The binder covered a patch of strands and loops on a WG repeat-containing protein from Flavobacterium, where leucine, isoleucine, phenylalanine and proline side chains lay among charged, mostly acidic residues. All structures and binding outcomes described here came from computation, and none was measured.

Target sequence: MRNYLFMLAILGCSFTSYAQNNIEPTAVDLSKKENPAEWILVYAPDGLMGYINREGKEIVPPLFTMIYPFGEYKENWARVEILGDLTGFIDTTGKFVVEPKYEYIEKFGKYREDWALVCIDDQFGFINSQGKEIVPPIYSEIPFINKKE

Starting minibinder, 68 residues: MSREEKRKALEKVLRKAVREGLEILRKNPEPSPPIYVEFQGKRYEIPVSPLRDLLESIRRIMKEVFSQ

A model of the two together, with the target as the first chain:
Amino acid sequence: MRNYLFMLAILGCSFTSYAQNNIEPTAVDLSKKENPAEWILVYAPDGLMGYINREGKEIVPPLFTMIYPFGEYKENWARVEILGDLTGFIDTTGKFVVEPKYEYIEKFGKYREDWALVCIDDQFGFINSQGKEIVPPIYSEIPFINKKE
Amino acid sequence: MSREEKRKALEKVLRKAVREGLEILRKNPEPSPPIYVEFQGKRYEIPVSPLRDLLESIRRIMKEVFSQ
Repeated sequence: MRNYLFMLAILGCSFTSYAQNNIEPTAVDLSKKENPAEWILVYAPDGLMGYINREGKEIVPPLFTMIYPFGEYKENWARVEILGDLTGFIDTTGKFVVEPKYEYIEKFGKYREDWALVCIDDQFGFINSQGKEIVPPIYSEIPFINKKE
Repeated sequence: MSREEKRKALEKVLRKAVREGLEILRKNPEPSPPIYVEFQGKRYEIPVSPLRDLLESIRRIMKEVFSQ
């Protein structure tokens, strides 16, 4: 089990998948869209992670070795991992906005406000703020990264 | 080979297959033939589309390899 929420539960944290510090009573339906704050973390028998909604419908199939909280990189993205290291993001509908293929993804804004460095096999590229691969990860060196340092 | 070493070796092969399958899906939105991986003398089929079937095949292959 490699989910932060699961690890916190193992360590005696009293989290529930509903329990967010700032969430008001859940009777409010702001839209017909899914609300990830109401999603329930679930595990398949092999320990892979997913989400169901409050009605019990599977939103994120339990196929991920890790699912991180929304907002780590962007408010409406949650980082996910497959096979322990293939990294991508899901959006608030549970669909990939970044497919899980990268070994790591840096935070946005280190080079350009809307770009995040991505890496596969020590080769670098960039994704934009909409999750599109704008520079394929095929470069062993990107000179403007090194010029300033 | 220990069970953990076997798991890590299999995961390395499967990570490469996932990347290949994702690249095929990105380039070809139409249905594509499955890809195949070989592990310890056996050949495994990984469907490329839909993406969920690709990911489910990873679970299936892990189970098959470790259930004999």

Two binder helices formed the starting interface. On the first, Leu14, Arg15 and Val18 met the target's Leu83 to Leu86 stretch, while Arg19 paired with target Glu103. On the second, Leu51 rested on target Phe96 and Leu55 on target Leu63 and Ile82, with Arg52 and Arg59 forming salt bridges to target Glu58 and Asp46, respectively.

The first variant, L14S/R15K, was predicted to be neutral, leaving the starting design as the running best. Ser14 only grazed target Leu83, against which the leucine had packed. Lys15 kept the salt bridge to target Asp85 and contact with Leu86, but lost arginine's packing on Leu83 and Asp85 and its hydrogen bond to the Leu83 backbone. Keeping a positive charge there may have been enough.

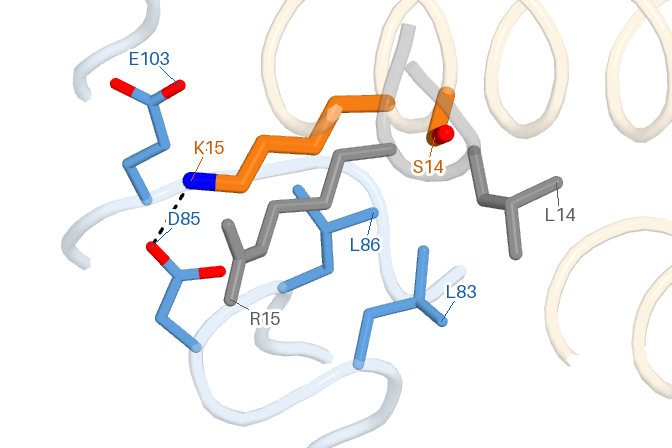
L14S/R15K is shown near target Leu83, Asp85 and Leu86, with old side chains in gray, new ones in orange and target residues in blue. These views use one predicted model apiece and draw its polar contacts as dashes; a bond that most other predictions lack is treated as absent in the text.

L22A/R59K was predicted to be deleterious. On the first helix, the shorter Ala22 still touched target Glu99 but no longer reached Pro100. Lys59 kept the salt bridge to target Asp46 and added contact with Leu63, while losing arginine's hydrogen bond to the Pro62 backbone. The binder also shifted, and neither substitution could be blamed separately.

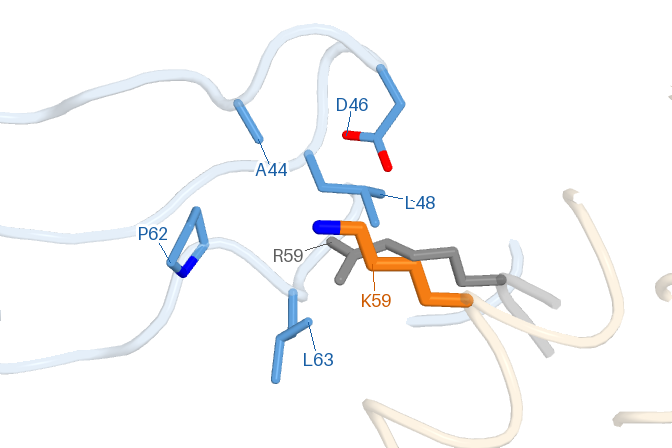
R59K is shown with target Asp46, Leu48, Pro62 and Leu63.

The prediction for L14I/R59L was also deleterious. The beta-branched Ile14 made only marginal contact with target Leu83. Leu59 could form neither of arginine's polar bonds and merely brushed target Leu48 and Leu83. Contacts thinned on both helices, so the source of the penalty was unclear.

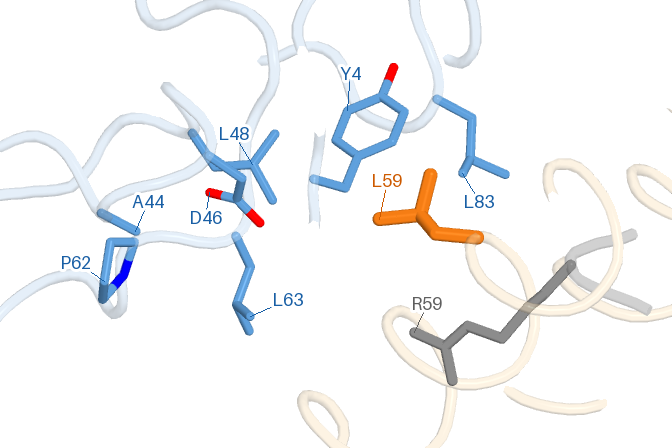
R59L is shown among target Asp46, Leu48, Pro62 and Leu83.

S32N was predicted to be beneficial and was carried forward in the new running best. Position 32 lay in a binder loop, where neither serine nor asparagine held a steady contact with the target. Asparagine can favor certain turn conformations, so an effect on loop shape was possible, but the contacts did not explain the gain.

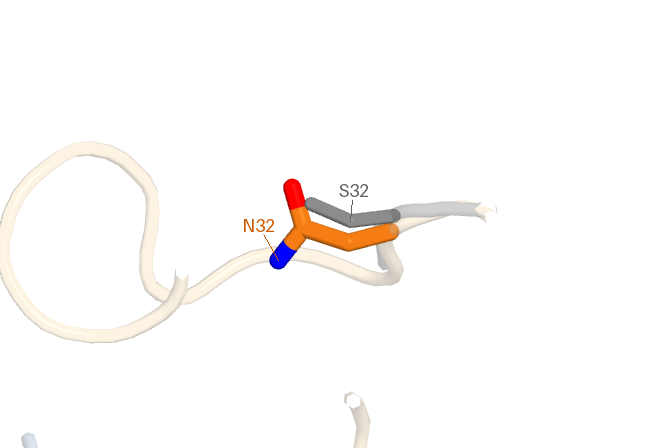
S32N is shown with the old binder laid onto the new pose and no target residue near enough to draw.

Adding S49L/L51F was predicted to be deleterious. Binder loop position 49 had no lasting target contact before or after. Phe51 retained leucine's contact with target Phe96 and extended to Pro100, and binder Glu11 settled against target Leu83. This extra packing did not account for the decline, which could have come from either substitution.

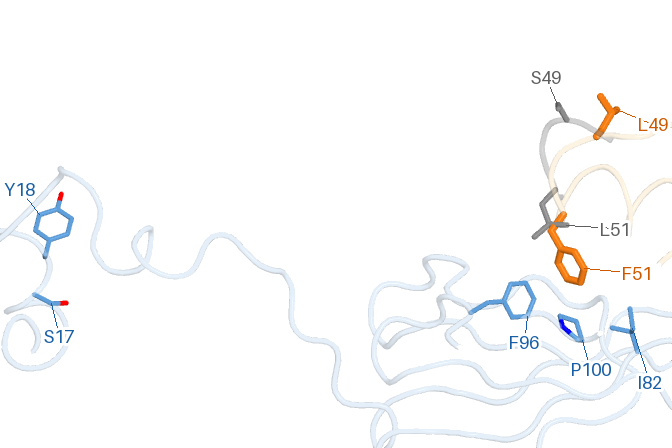
S49L/L51F is shown with target Ile82, Phe96 and Pro100.

For E23S, the predicted effect was strongly deleterious. Neither side chain at this first-helix position steadily touched the target, yet the binder moved. Its Arg19 lost a hydrogen bond to the target Lys101 backbone and its Leu22 left target Pro100, although Glu11 and Arg59 gained packing on target Leu83 and Leu63, respectively. Glutamate favors helices more than serine does, so Glu23 may have supported the interface indirectly.

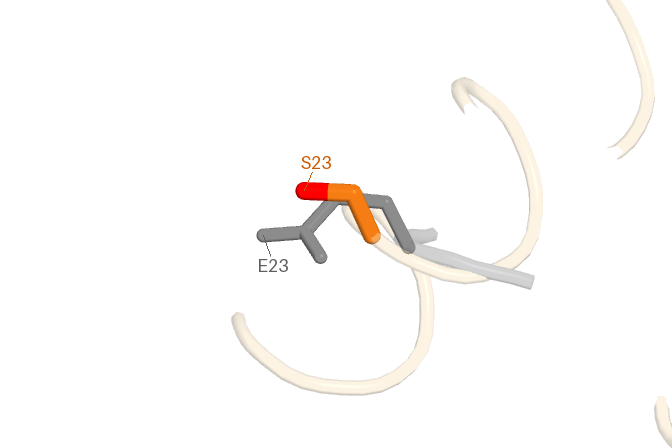
E23S is shown with no target residue close enough to appear.

L14P/R19Q was likewise predicted to be strongly deleterious, and no reliable bound arrangement emerged. Leu14 had rested on target Leu83, while Arg19 had packed on target Leu86, Lys101 and Ile120, bonded to the Lys101 backbone and paired with Glu103. Proline could have disrupted the first helix, and glutamine lacked the charge for the salt bridge, but the two effects were not separated.

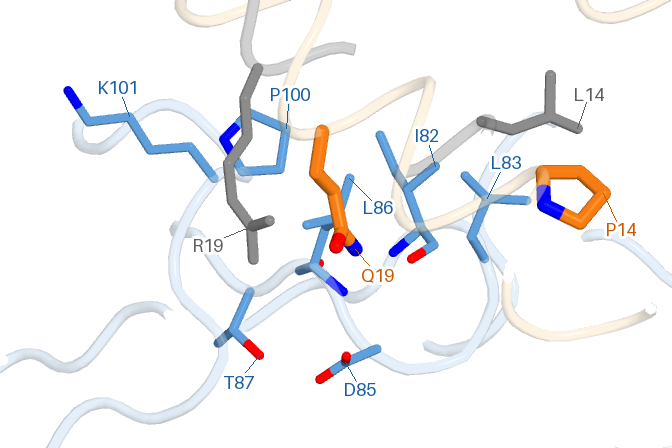
L14P/R19Q is laid onto the earlier design's pose, beside target Leu83, Leu86 and Lys101.

A strongly deleterious prediction followed for R26L/P29R. In the running best, neither Arg26 on the first helix nor Pro29 in the loop engaged the target consistently. Leu26 just reached target Glu99, Arg29 found no stable partner, and binder Val18 gained contact with target Ile82. These contacts offered little explanation; losing the proline's rigidity was one possible cause.

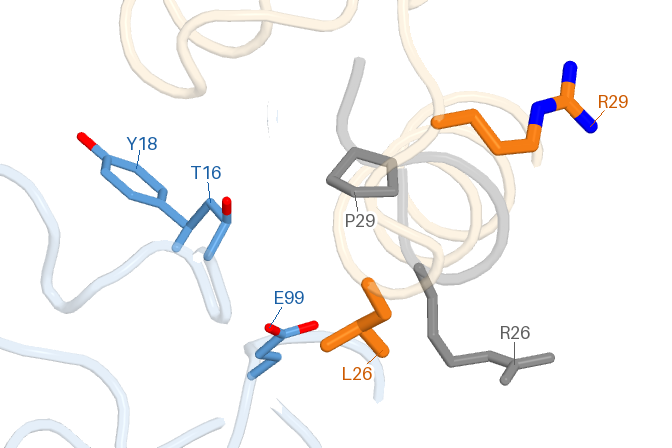
R26L/P29R is shown with target Thr16, Tyr18 and Glu99.

M62Y, on the second helix, was predicted to be deleterious. Methionine had made no steady target contact, and the larger tyrosine only skimmed target Leu83. The binder shifted and its Leu55 lost target Ile82, suggesting that in this setting the ring was accommodated at the expense of existing packing.

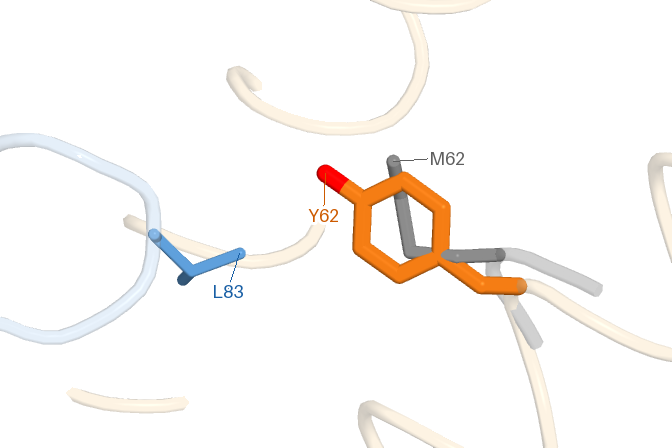
M62Y is shown beside target Leu83.

The pair E11K/M62Y was predicted to be neutral and was not kept. Where Glu11 on the first helix had grazed target Leu83, Lys11 packed against it and hydrogen-bonded to its backbone. Tyr62 now packed there too, while binder Arg15 lost its hold on Leu83 and touched target Glu103. Compared with M62Y alone, E11K appeared to offset the tyrosine's cost, perhaps through these new contacts.

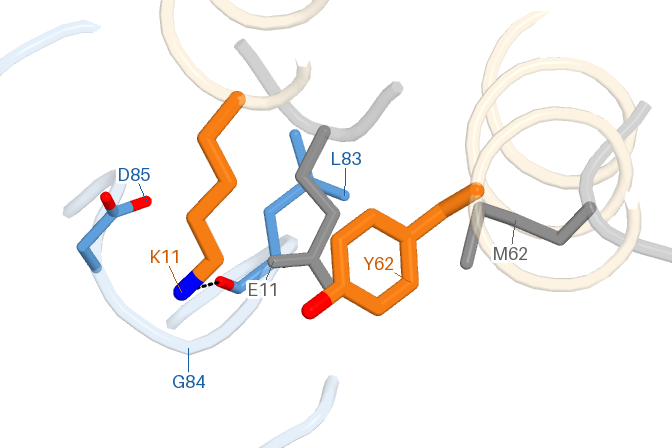
E11K/M62Y is shown with target Leu83, Gly84 and Asp85.

L51F/R59I came out neutral in the prediction and was set aside. Phe51 again added target Pro100 to its Phe96 contact. Ile59 exchanged arginine's bonds to target Asp46 and Pro62 for nonpolar contact with Leu48 and Leu63, and binder Lys63 came against target Asp46. The added packing may have balanced any cost of losing the polar bonds.

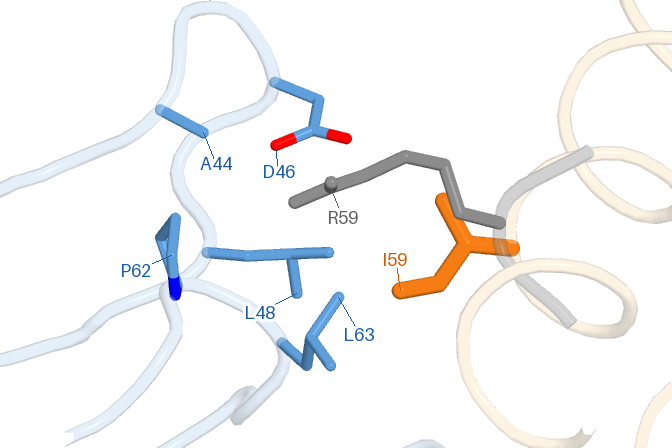
R59I is shown with target Asp46, Leu48, Pro62 and Leu63.

V18W was predicted to be deleterious. Valine had rested on target Leu86; tryptophan also reached Ile82 and Pro100 and hydrogen-bonded to the Pro100 backbone. Binder Leu22, however, lost its own contact with that proline. The bulky ring may have crowded its neighbor on the helix, which would explain why additional contacts did not help.

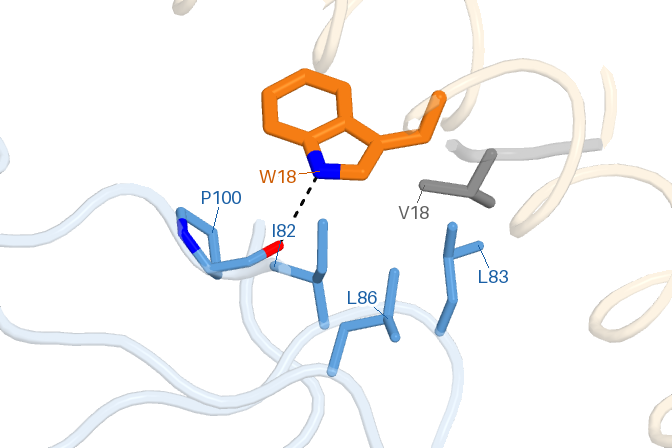
V18W is shown among target Ile82, Leu83, Leu86 and Pro100.

E56S/R59L, both on the second helix, was predicted to be strongly deleterious. Ser56 kept little of glutamate's packing on target Leu63, and Leu59 replaced the bonds to target Asp46 and Pro62 with contact on Leu48. On the other helix, Arg15 lost its hydrogen bond and packing with target Leu83. Together, the substitutions may have loosened the seating of both helices.

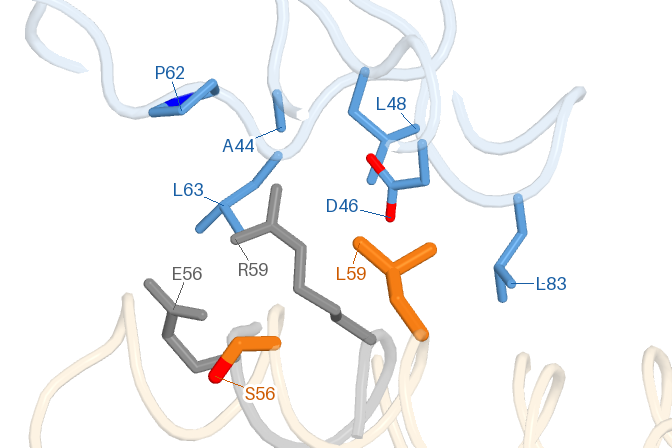
E56S/R59L is shown with target Asp46, Leu48, Leu63 and Leu83.

By itself, R59N was predicted to be neutral, so the running best kept its arginine. Asn59 gave up the bonds to target Asp46 and Pro62 and lay against Leu48, while contact with target Ile82 passed from binder Leu55 to Val18. Arginine's polar bonds thus seemed dispensable, and their loss alone could not explain the earlier declines.

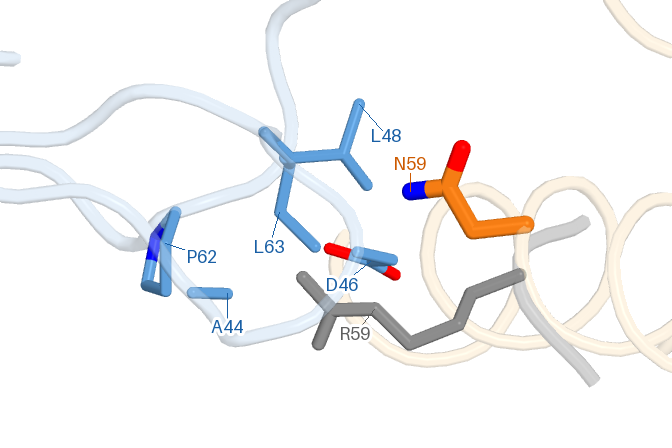
R59N is shown near target Asp46, Leu48 and Pro62.

L51F/L55M was predicted to be beneficial and joined S32N in the running best. Whereas Leu51 had packed only on target Phe96, Phe51 now met Leu63, Phe64, Ile82, Phe96 and Pro100. Met55 kept target Leu63 and Ile82 but relinquished Phe96. Binder Arg19 gained a salt bridge to target Asp121 and lost its Lys101 backbone bond, and binder Leu22 left target Glu99 and Pro100. Phe51 had reached fewer partners alongside Leu55, so the flexible methionine may have made room for the ring, although L55M was never tried alone.

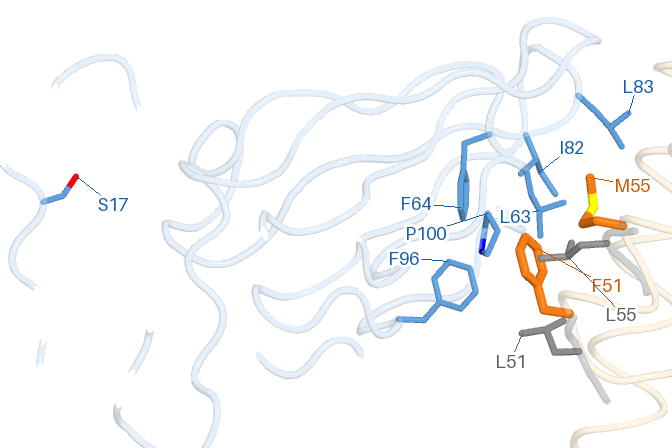
L51F/L55M is shown with target Leu63, Phe64, Ile82, Phe96 and Pro100.

Against that running best, E11F/R59L was predicted to be deleterious. Phe11 packed on target Leu83, as Glu11 by then did, and Leu59 again traded arginine's polar bonds for target Leu48. Binder Leu14 and Arg15 both lost Leu83, even as Arg19 and Leu22 recovered their earlier contacts. The ring may have displaced its neighbors, but its effect could not be separated from that of R59L.

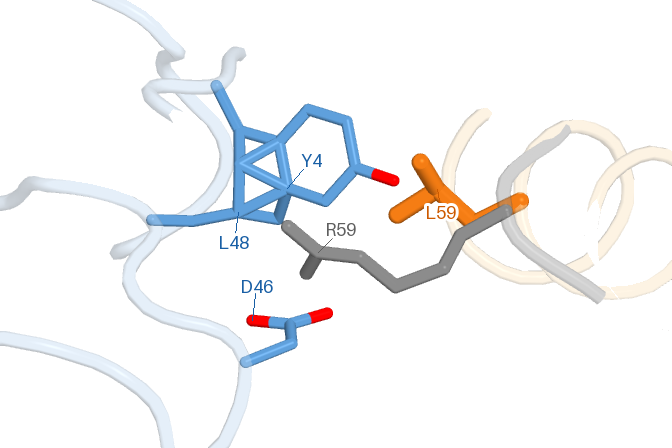
R59L is shown with target Tyr4, Asp46 and Leu48, with the old binder laid onto the new pose.

The best design overall carried S32N/L51F/L55M, a combination predicted to be strongly beneficial relative to the start, with a confidently modelled interface.

Final sequence: MSREEKRKALEKVLRKAVREGLEILRKNPEPNPPIYVEFQGKRYEIPVSPFRDLMESIRRIMKEVFSQ

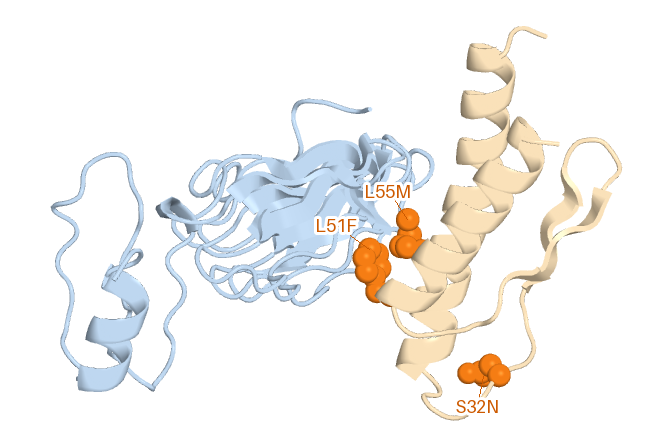
The whole final complex is shown with the target in pale blue, the binder in pale orange and the S32N/L51F/L55M side chains as orange spheres.

On this target, the predictions favored an aromatic ring at binder position 51 together with a flexible methionine at 55, covering target Leu63, Phe64, Ile82, Phe96 and Pro100. The favored design also placed the aliphatic Leu14, Val18 and Ile58 around target Leu83 and set positive charges against the target's acids: Arg15 at Asp85, Arg19 at Glu103 and Asp121, Arg52 at Glu58 and Arg59 at Asp46. Lysine at binder position 15 was tolerated within a pair, as was asparagine at 59 on its own. Away from the interface, the predictions favored Asn32 and keeping Glu23 in the binder. They disfavored tryptophan at 18, tyrosine at 62 without Lys11, and every pair containing Leu59, with the largest penalties falling on E23S, L14P/R19Q, R26L/P29R and E56S/R59L.